Q: The target is a PemK/MazF family toxin from a Paenibacillus type II toxin-antitoxin system.

Target sequence: MTRSIGTRYCRGDIWVAKFSYYEDPTQYKMRPVIIISNDMLNESDDVIILAPITSARPRNDYDVVIDYWEDAGLDRASCIRVSKLTSFHKTFLKVKIGTLQSTDLESVLRVASSMFV

Starting nanobody: QVQLQESGGGLVQPGGSLRLSCAASGSINNNYLVGWYRQAPGKQREPVAISYSPDDAFYAEPVKGRFTISRDNAQNKVYLQMNSLKPEDTAVYYCWLERKSSPNSSWGQGTQVTVSS

A model of the two together, with the target as the first chain:
Amino acid sequence: MTRSIGTRYCRGDIWVAKFSYYEDPTQYKMRPVIIISNDMLNESDDVIILAPITSARPRNDYDVVIDYWEDAGLDRASCIRVSKLTSFHKTFLKVKIGTLQSTDLESVLRVASSMFV
Amino acid sequence: QVQLQESGGGLVQPGGSLRLSCAASGSINNNYLVGWYRQAPGKQREPVAISYSPDDAFYAEPVKGRFTISRDNAQNKVYLQMNSLKPEDTAVYYCWLERKSSPNSSWGQGTQVTVSS
């Protein structure tokens, strides 16, 4: 296994990020996010593509329920709002709390791909 | 502007405990994220624990369940209780502060923690 120089940002990793409110972008909160961009992009750029995680119930077909949320490091049943993809500067990712299990990641990537076809 | 000074580091055997303290020269209130980072030899500085508020904290995966961050806003102090220490926890530990509305950070000088038999 090759160790990267510096902090690694890998697809499927769950971080707590400093996230602004949509209704007031001067207000911030800490919320979990999932890195969706691939490892090559993450290593080559200061910006990461990610989606927010919420404990609210899914609201549409682009919200992915996390089957193995506890194994992923989350404190409660959660879903990923895939349609809310956001590019974020790495400095807003504050602490890694876990990693999505492979079957959940496959579901996220399938839904993310479907948004563009 | 805000100056930070860590104390409480030292040499401890595996399985032992240490309590780190950080004194801030200015008010640390609900407008600040406060936390601890660490840097092991040959590695980049990484987040360990971040307090969003007195009741809300986030922990890096390797320390979850073993470390506890706390803050005393009245005395402008931040603490890190480190239990069940492992050789992998050997690092310089830095107190860290960031205004919630700004990406600018303040850092302490660091305190060495060495976990060795």

A: Every structure and change in binding discussed here comes from a computational model, not from measurement.

Q: Numbering sequentially along each chain, if we swap in I50V in the binder's CDR2, is it predicted to hold the target any differently?

A: Yes, it loses hold. Ile50 packs against the target's Lys94, while the valine variant cannot be placed reliably. Valine is one carbon shorter, which may cost a useful contact in this setting. The starting design remains the parent, the design that mutations are made on and judged against.

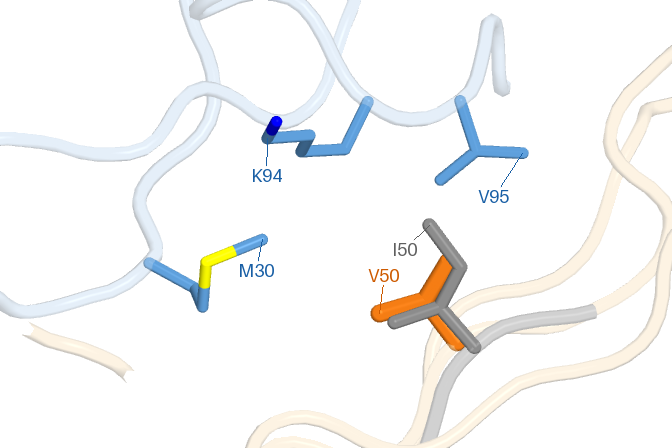
I50V near the target's Met30, Lys94 and Val95, with the old side chain gray, the new one orange and target residues blue. Throughout, dashed lines are the polar contacts of just the one model drawn; only those that persist from model to model count as bonds in the text.

Q: Is F58I, also in CDR2, predicted to improve on the parent?

A: No, it is a long step backward. Phe58 lies against the target's Val16 and Met30, and with isoleucine the model finds no convincing pose. Both side chains are hydrophobic, so the patch probably needs the ring's broad, flat shape too.

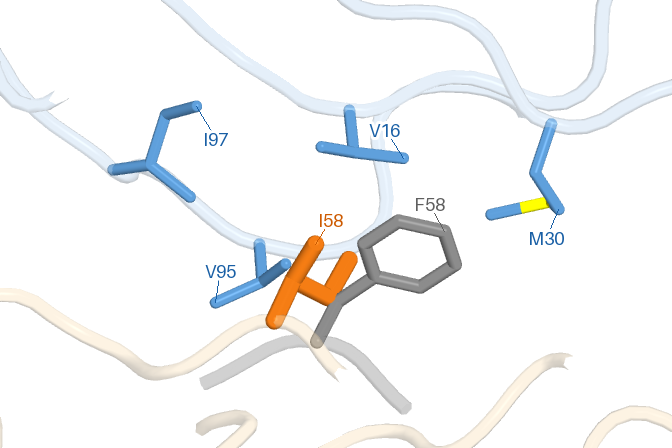
F58I with the target's Val16, Met30, Val95 and Ile97.

Q: Any predicted binding penalty from E98D in CDR3?

A: Yes, a heavy one. Glu98 forms salt bridges with the target's Lys18 and Lys94, whereas the aspartate variant's placement is uncertain. Aspartate keeps the charge but is shorter, and may be unable to reach both lysines.

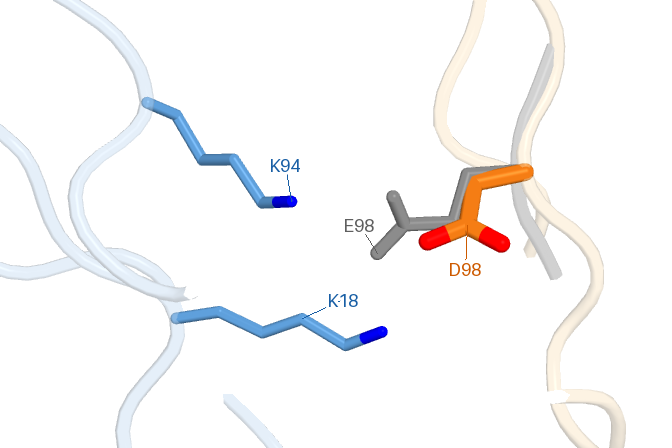
E98D laid onto the parent's pose, with the target's Lys18 and Lys94.

Q: What does P103S in CDR3 do to the modelled strength of the complex?

A: It strengthens it, and this variant becomes the parent. Pro103 only grazes the target's Lys18, and serine grazes Lys18 and Phe92, so contacts hardly explain the gain. Removing proline's backbone constraint may let the loop settle better.

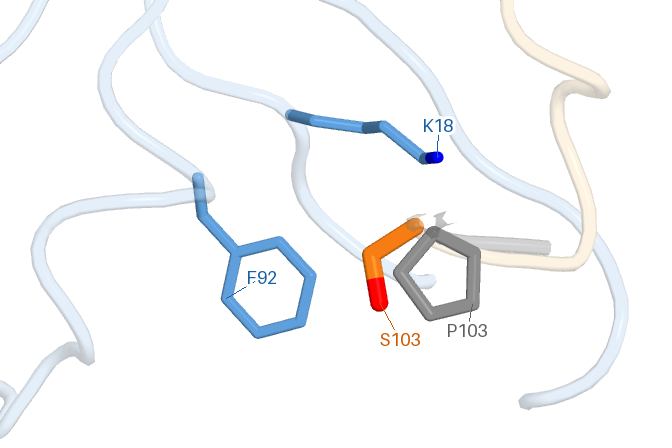
P103S beside the target's Lys18 and Phe92.

Q: With S101Y in the same loop, does the predicted hold change?

A: Yes, it slips. Ser101 brushes the target's Thr26 and Tyr28. Tyrosine packs against the target's Gln27, and the binder's Gln44 gains a hydrogen bond to the backbone of target Thr7. Added contacts do not account for a loss, and Ser101 stays.

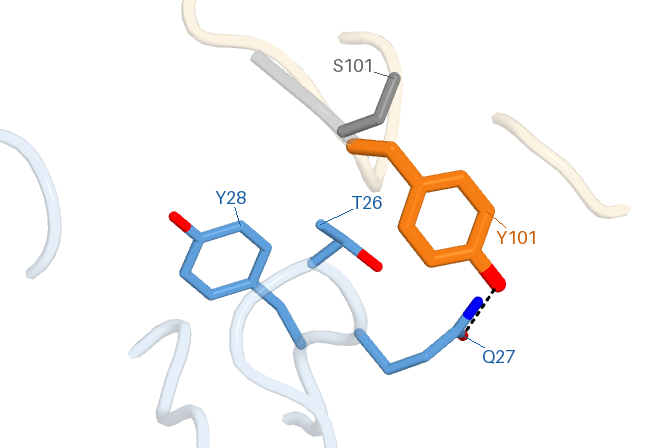
S101Y with the target's Thr26, Gln27 and Tyr28.

Q: Does the model rate S51M in CDR2 as an improvement?

A: No, it is roughly equal. Neither serine nor methionine keeps a steady contact with the target, so the larger side chain seems to have nothing to offer. The parent is unchanged.

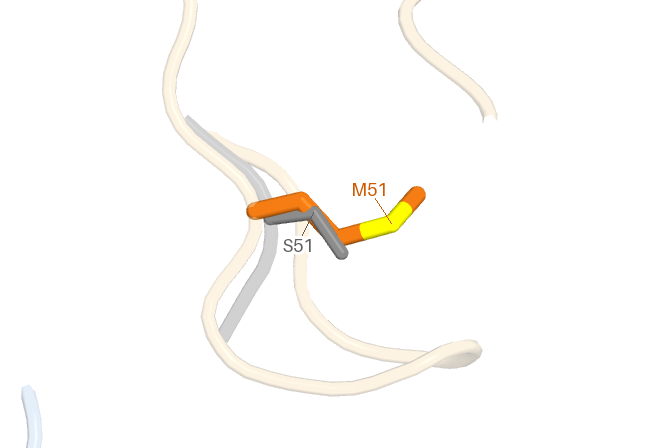
S51M, with no target residue close enough to be drawn.

Q: Is a binding penalty expected from F58N and Y59K together in CDR2?

A: Yes, a large one, and no dependable pose emerges. The parent's Phe58 covers the target's Val16 and Met30, while its Tyr59 lightly touches Val95, Lys96 and Ile97. Polar asparagine is a poor match for a hydrophobic patch, and the new lysine might be repelled by target Lys96, but this step cannot separate the two effects.

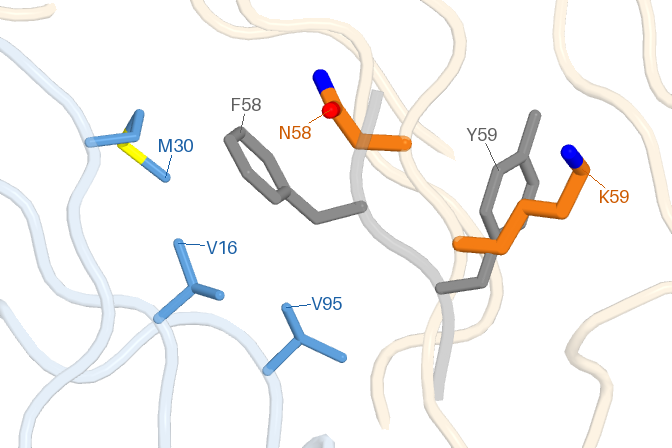
F58N and Y59K laid onto the parent's pose, with the target's Val16, Met30 and Val95.

Q: What do Y52D in CDR2 and S102T in CDR3 do to the predicted strength?

A: They strengthen it, giving a new parent. Tyr52 packs along the target's Tyr28, Lys29 and Met30 and hydrogen-bonds to the Tyr28 backbone. Aspartate bonds to the Met30 backbone instead and packs against that residue.

Thr102 loses the backbone hydrogen bond that Ser102 makes to target Lys18. The binder's Arg99 also lets go of Lys18, and its Glu61 loses a backbone bond with target Lys96. In exchange, the binder's Ser103 bonds to Lys18 and its Lys100 packs against Tyr28. Neither mutation can take sole credit for this rearrangement.

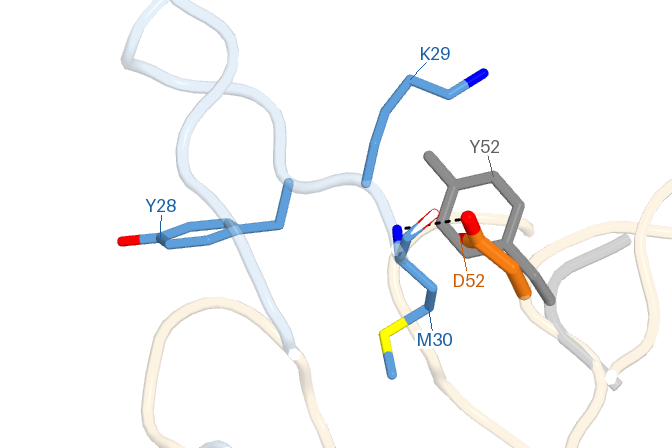
Y52D against the target's Tyr28, Lys29 and Met30.

Q: If we swap in L33F, D56L and S105E, one in each CDR, does the modelled hold change?

A: Yes, it holds on better, and all three carry forward. Leu33 in CDR1 packs only against the target's Met30, while phenylalanine also reaches Lys18, Tyr28 and Lys29. Positions 56 and 105 go from no steady contact to light touches on target Met30 and Lys94, respectively. The binder's Lys100 loses its backbone bond to Lys18 and its packing on Tyr28. The ring's wider coverage is a plausible source of the gain, though it is not tested alone.

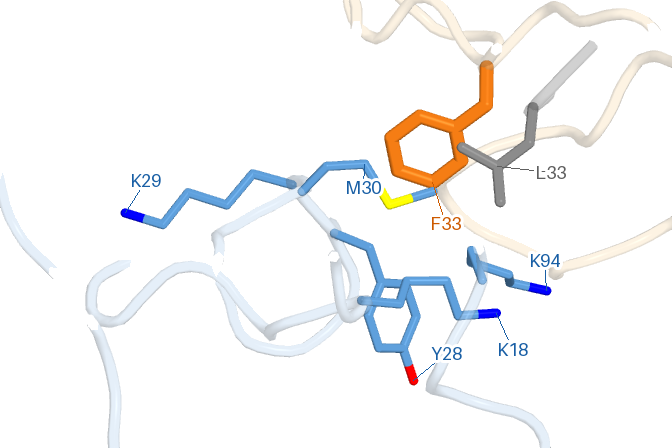
L33F among the target's Lys18, Tyr28, Lys29, Met30 and Lys94.

Q: Is K100F in CDR3 a predicted improvement on this parent?

A: No, it is a major setback. Lys100 just skims the target's Thr26, Gln27 and Tyr28, whereas Phe100 packs against Tyr28 and makes a backbone hydrogen bond to Lys18. Those contacts look favorable and leave the drop unexplained.

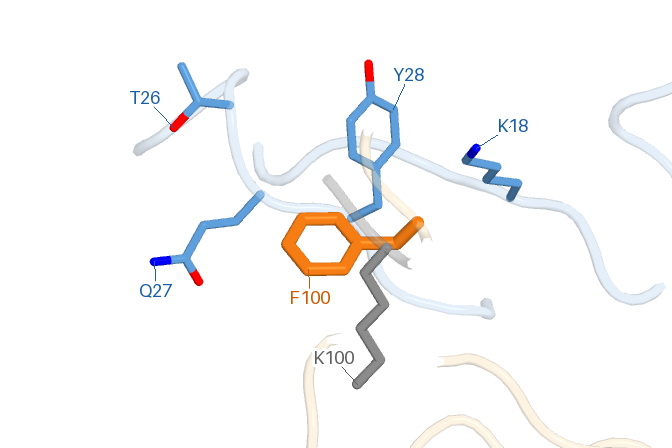
K100F with the target's Lys18, Thr26, Gln27 and Tyr28.

Q: Any computed penalty from E98L in CDR3?

A: Yes, a severe one, with no trustworthy pose. Leucine cannot form the salt bridges that Glu98 makes with the target's Lys18 and Lys94. Taken with E98D, this suggests that the position needs both negative charge and reach.

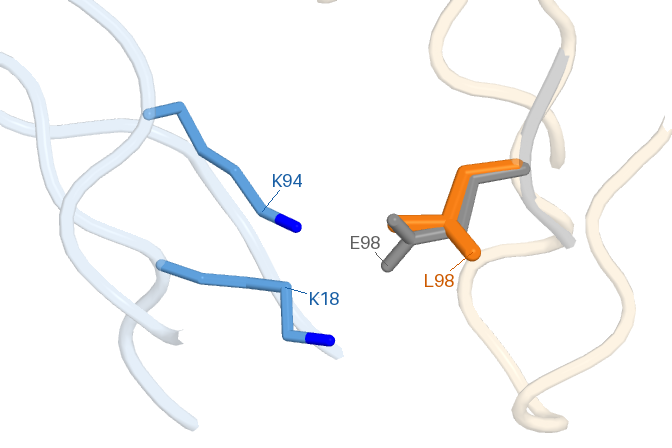
E98L laid onto the parent's pose, with the target's Lys18 and Lys94.

Q: What does I50V in CDR2 do to the modelled strength when made on the current parent?

A: It strengthens it and is kept. Ile50 packs against the target's Lys94 and Val95, while valine packs against Met30. The binder's Lys100 also regains its backbone bond to Lys18 and its packing on Tyr28. The same mutation hurts the starting design, so its value depends on the rest of the binder. Perhaps Phe33 and Asp52 now allow a fit that suits the smaller side chain.

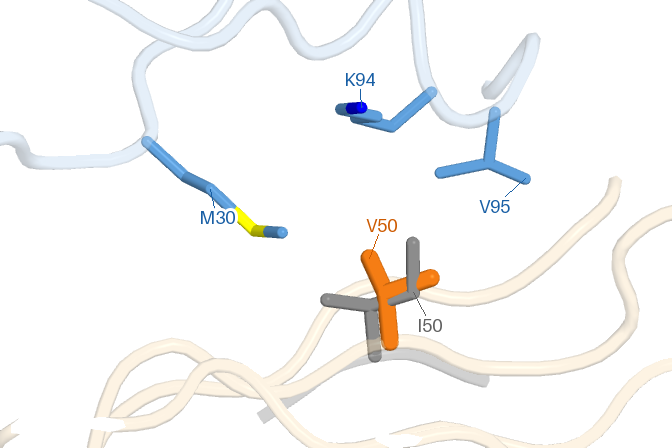
I50V with the target's Met30, Lys94 and Val95.

Q: With V50I in CDR2 and N104R in CDR3, is the predicted hold any different?

A: Yes, it weakens. Isoleucine leaves the target's Met30 for Lys94 and Val95, and the binder's Lys100 comes off target Tyr28. Neither asparagine nor arginine at 104 has a steady contact. Undoing the previous step probably explains the loss, though arginine may contribute. Val50 and Asn104 stay.

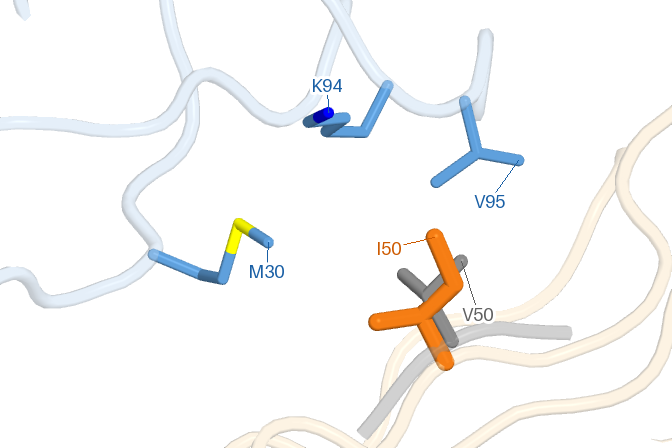
V50I near the target's Met30, Lys94 and Val95.

Q: Is W96I in CDR3 expected to be an improvement?

A: No, it is a step backward. Trp96 packs against the target's Met30, while isoleucine merely grazes Arg3. The binder's Lys100 also loses its contacts with target Lys18 and Tyr28. The large ring may both cover Met30 and support the loop.

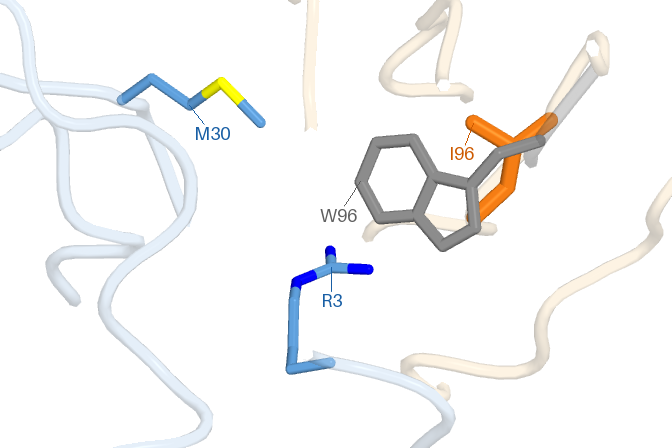
W96I with the target's Arg3 and Met30.

Q: Any predicted penalty from D52F with F58Y in CDR2?

A: Yes, a steep one, and the model cannot settle on a pose. In the parent, Asp52 packs against the target's Lys29 and Met30 and bonds to the Met30 backbone, while Phe58 covers Val16 and Met30. Phenylalanine at 52 has no side-chain group for that bond, and tyrosine at 58 brings a hydroxyl to a hydrophobic patch. Either or both could be responsible.

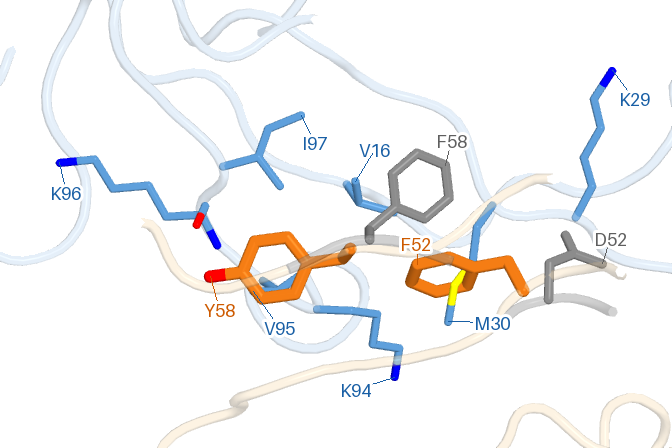
D52F and F58Y laid onto the parent's pose, with target residues including Val16, Lys29 and Met30.

Q: What does D52E alone do to the computed strength?

A: It weakens it. Glutamate keeps aspartate's packing on the target's Lys29 and Met30, along with the backbone bond, but the binder's Phe33 loses contact with target Tyr28 and Lys29. The longer side chain seems to maintain its own contacts at a neighbor's expense, so Asp52 stays.

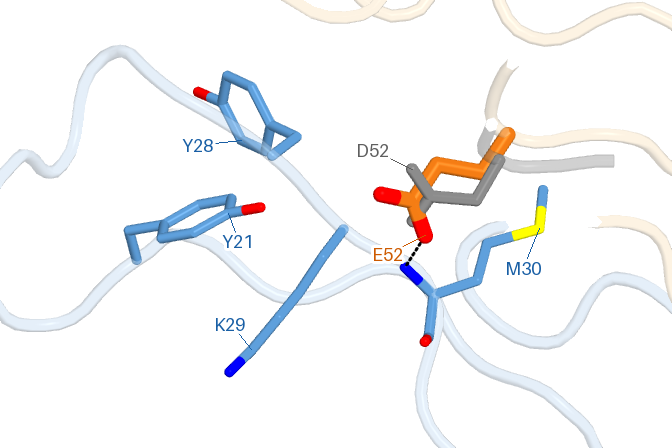
D52E with the target's Tyr21, Tyr28, Lys29 and Met30.

Q: If we swap in F33Y in CDR1, does the predicted hold change?

A: Yes, it loses hold. Tyrosine keeps phenylalanine's contacts with the target's Lys18 and Met30 but drops Tyr28 and Lys29, and the binder's Lys100 also leaves Tyr28. The added hydroxyl may not fit without shifting the ring. Phe33 is retained.

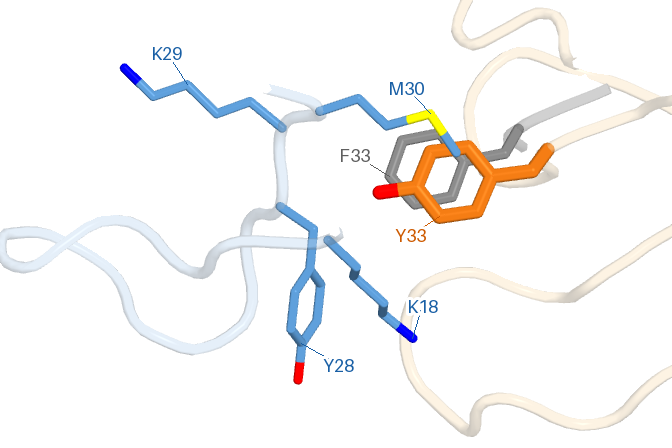
F33Y among the target's Lys18, Tyr28, Lys29 and Met30.

Q: Is L56M in CDR2 predicted to improve on the parent?

A: No, they are about level. Leu56 only brushes the target's Met30, and methionine makes no lasting contact, suggesting that little rests on this side chain. Leucine stays.

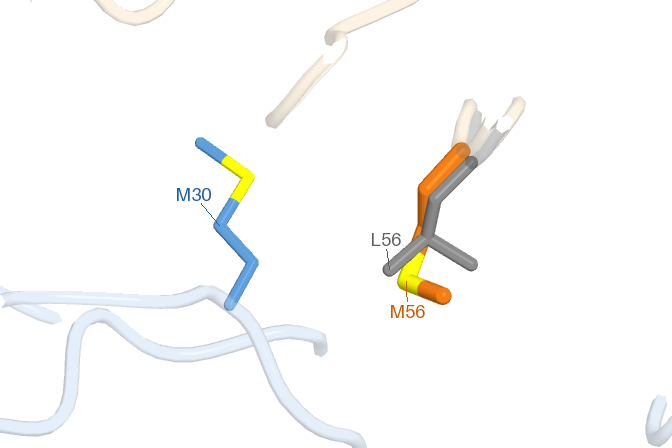
L56M near the target's Met30.

Q: Which design comes out best overall?

A: The current parent, carrying L33F, I50V, Y52D, D56L, S102T, P103S and S105E. It is predicted to bind far better than the starting design, with a confidently modelled interface.

Final sequence: QVQLQESGGGLVQPGGSLRLSCAASGSINNNYFVGWYRQAPGKQREPVAVSDSPDLAFYAEPVKGRFTISRDNAQNKVYLQMNSLKPEDTAVYYCWLERKSTSNESWGQGTQVTVSS

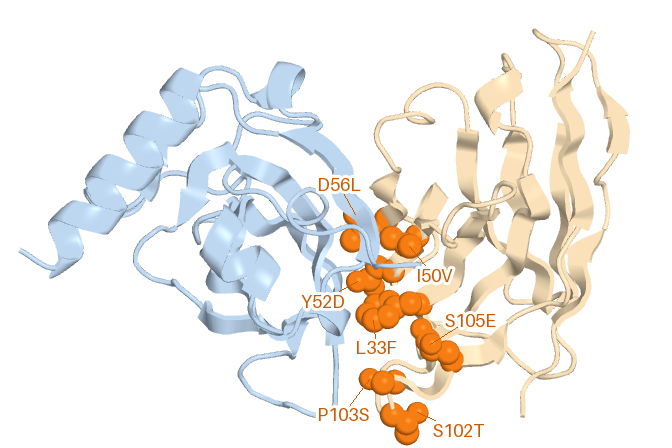
The final complex, with the target pale blue, the binder pale orange and side chains that differ from the start as orange spheres.

Q: What does this target want from a binder?

A: The predictions favor a close-fitting hydrophobic cluster around the target's Met30, built from the binder's Phe33, Val50, Phe58 and Trp96. Phenylalanine suits 33 and 58, and tryptophan suits 96, while valine at 50 helps only in the later setting. Beside them, a short hydrogen-bonding aspartate at 52 meets the Met30 backbone.

They also favor glutamate at 98, with the charge and length to bridge the target's Lys18 and Lys94. The binder's Lys100 backbone and Ser103 add hydrogen bonds to Lys18. From the framework, Pro47 packs against target Lys94 and Val95, Glu61 against Ile97 and Gly98, and Lys64 engages the Gly73 backbone and Asp75, though no step tests these three.

The changes to avoid are shortening or neutralizing Glu98, replacing the rings at 58 or 96 with isoleucine, lengthening Asp52, adding a hydroxyl to Phe33, and putting aromatics at 100 or 101. The substitutions tried alone at 51 and 56 make little difference. In these predictions, extra contacts do not guarantee a gain, and a mutation's worth can reverse as the residues around it change.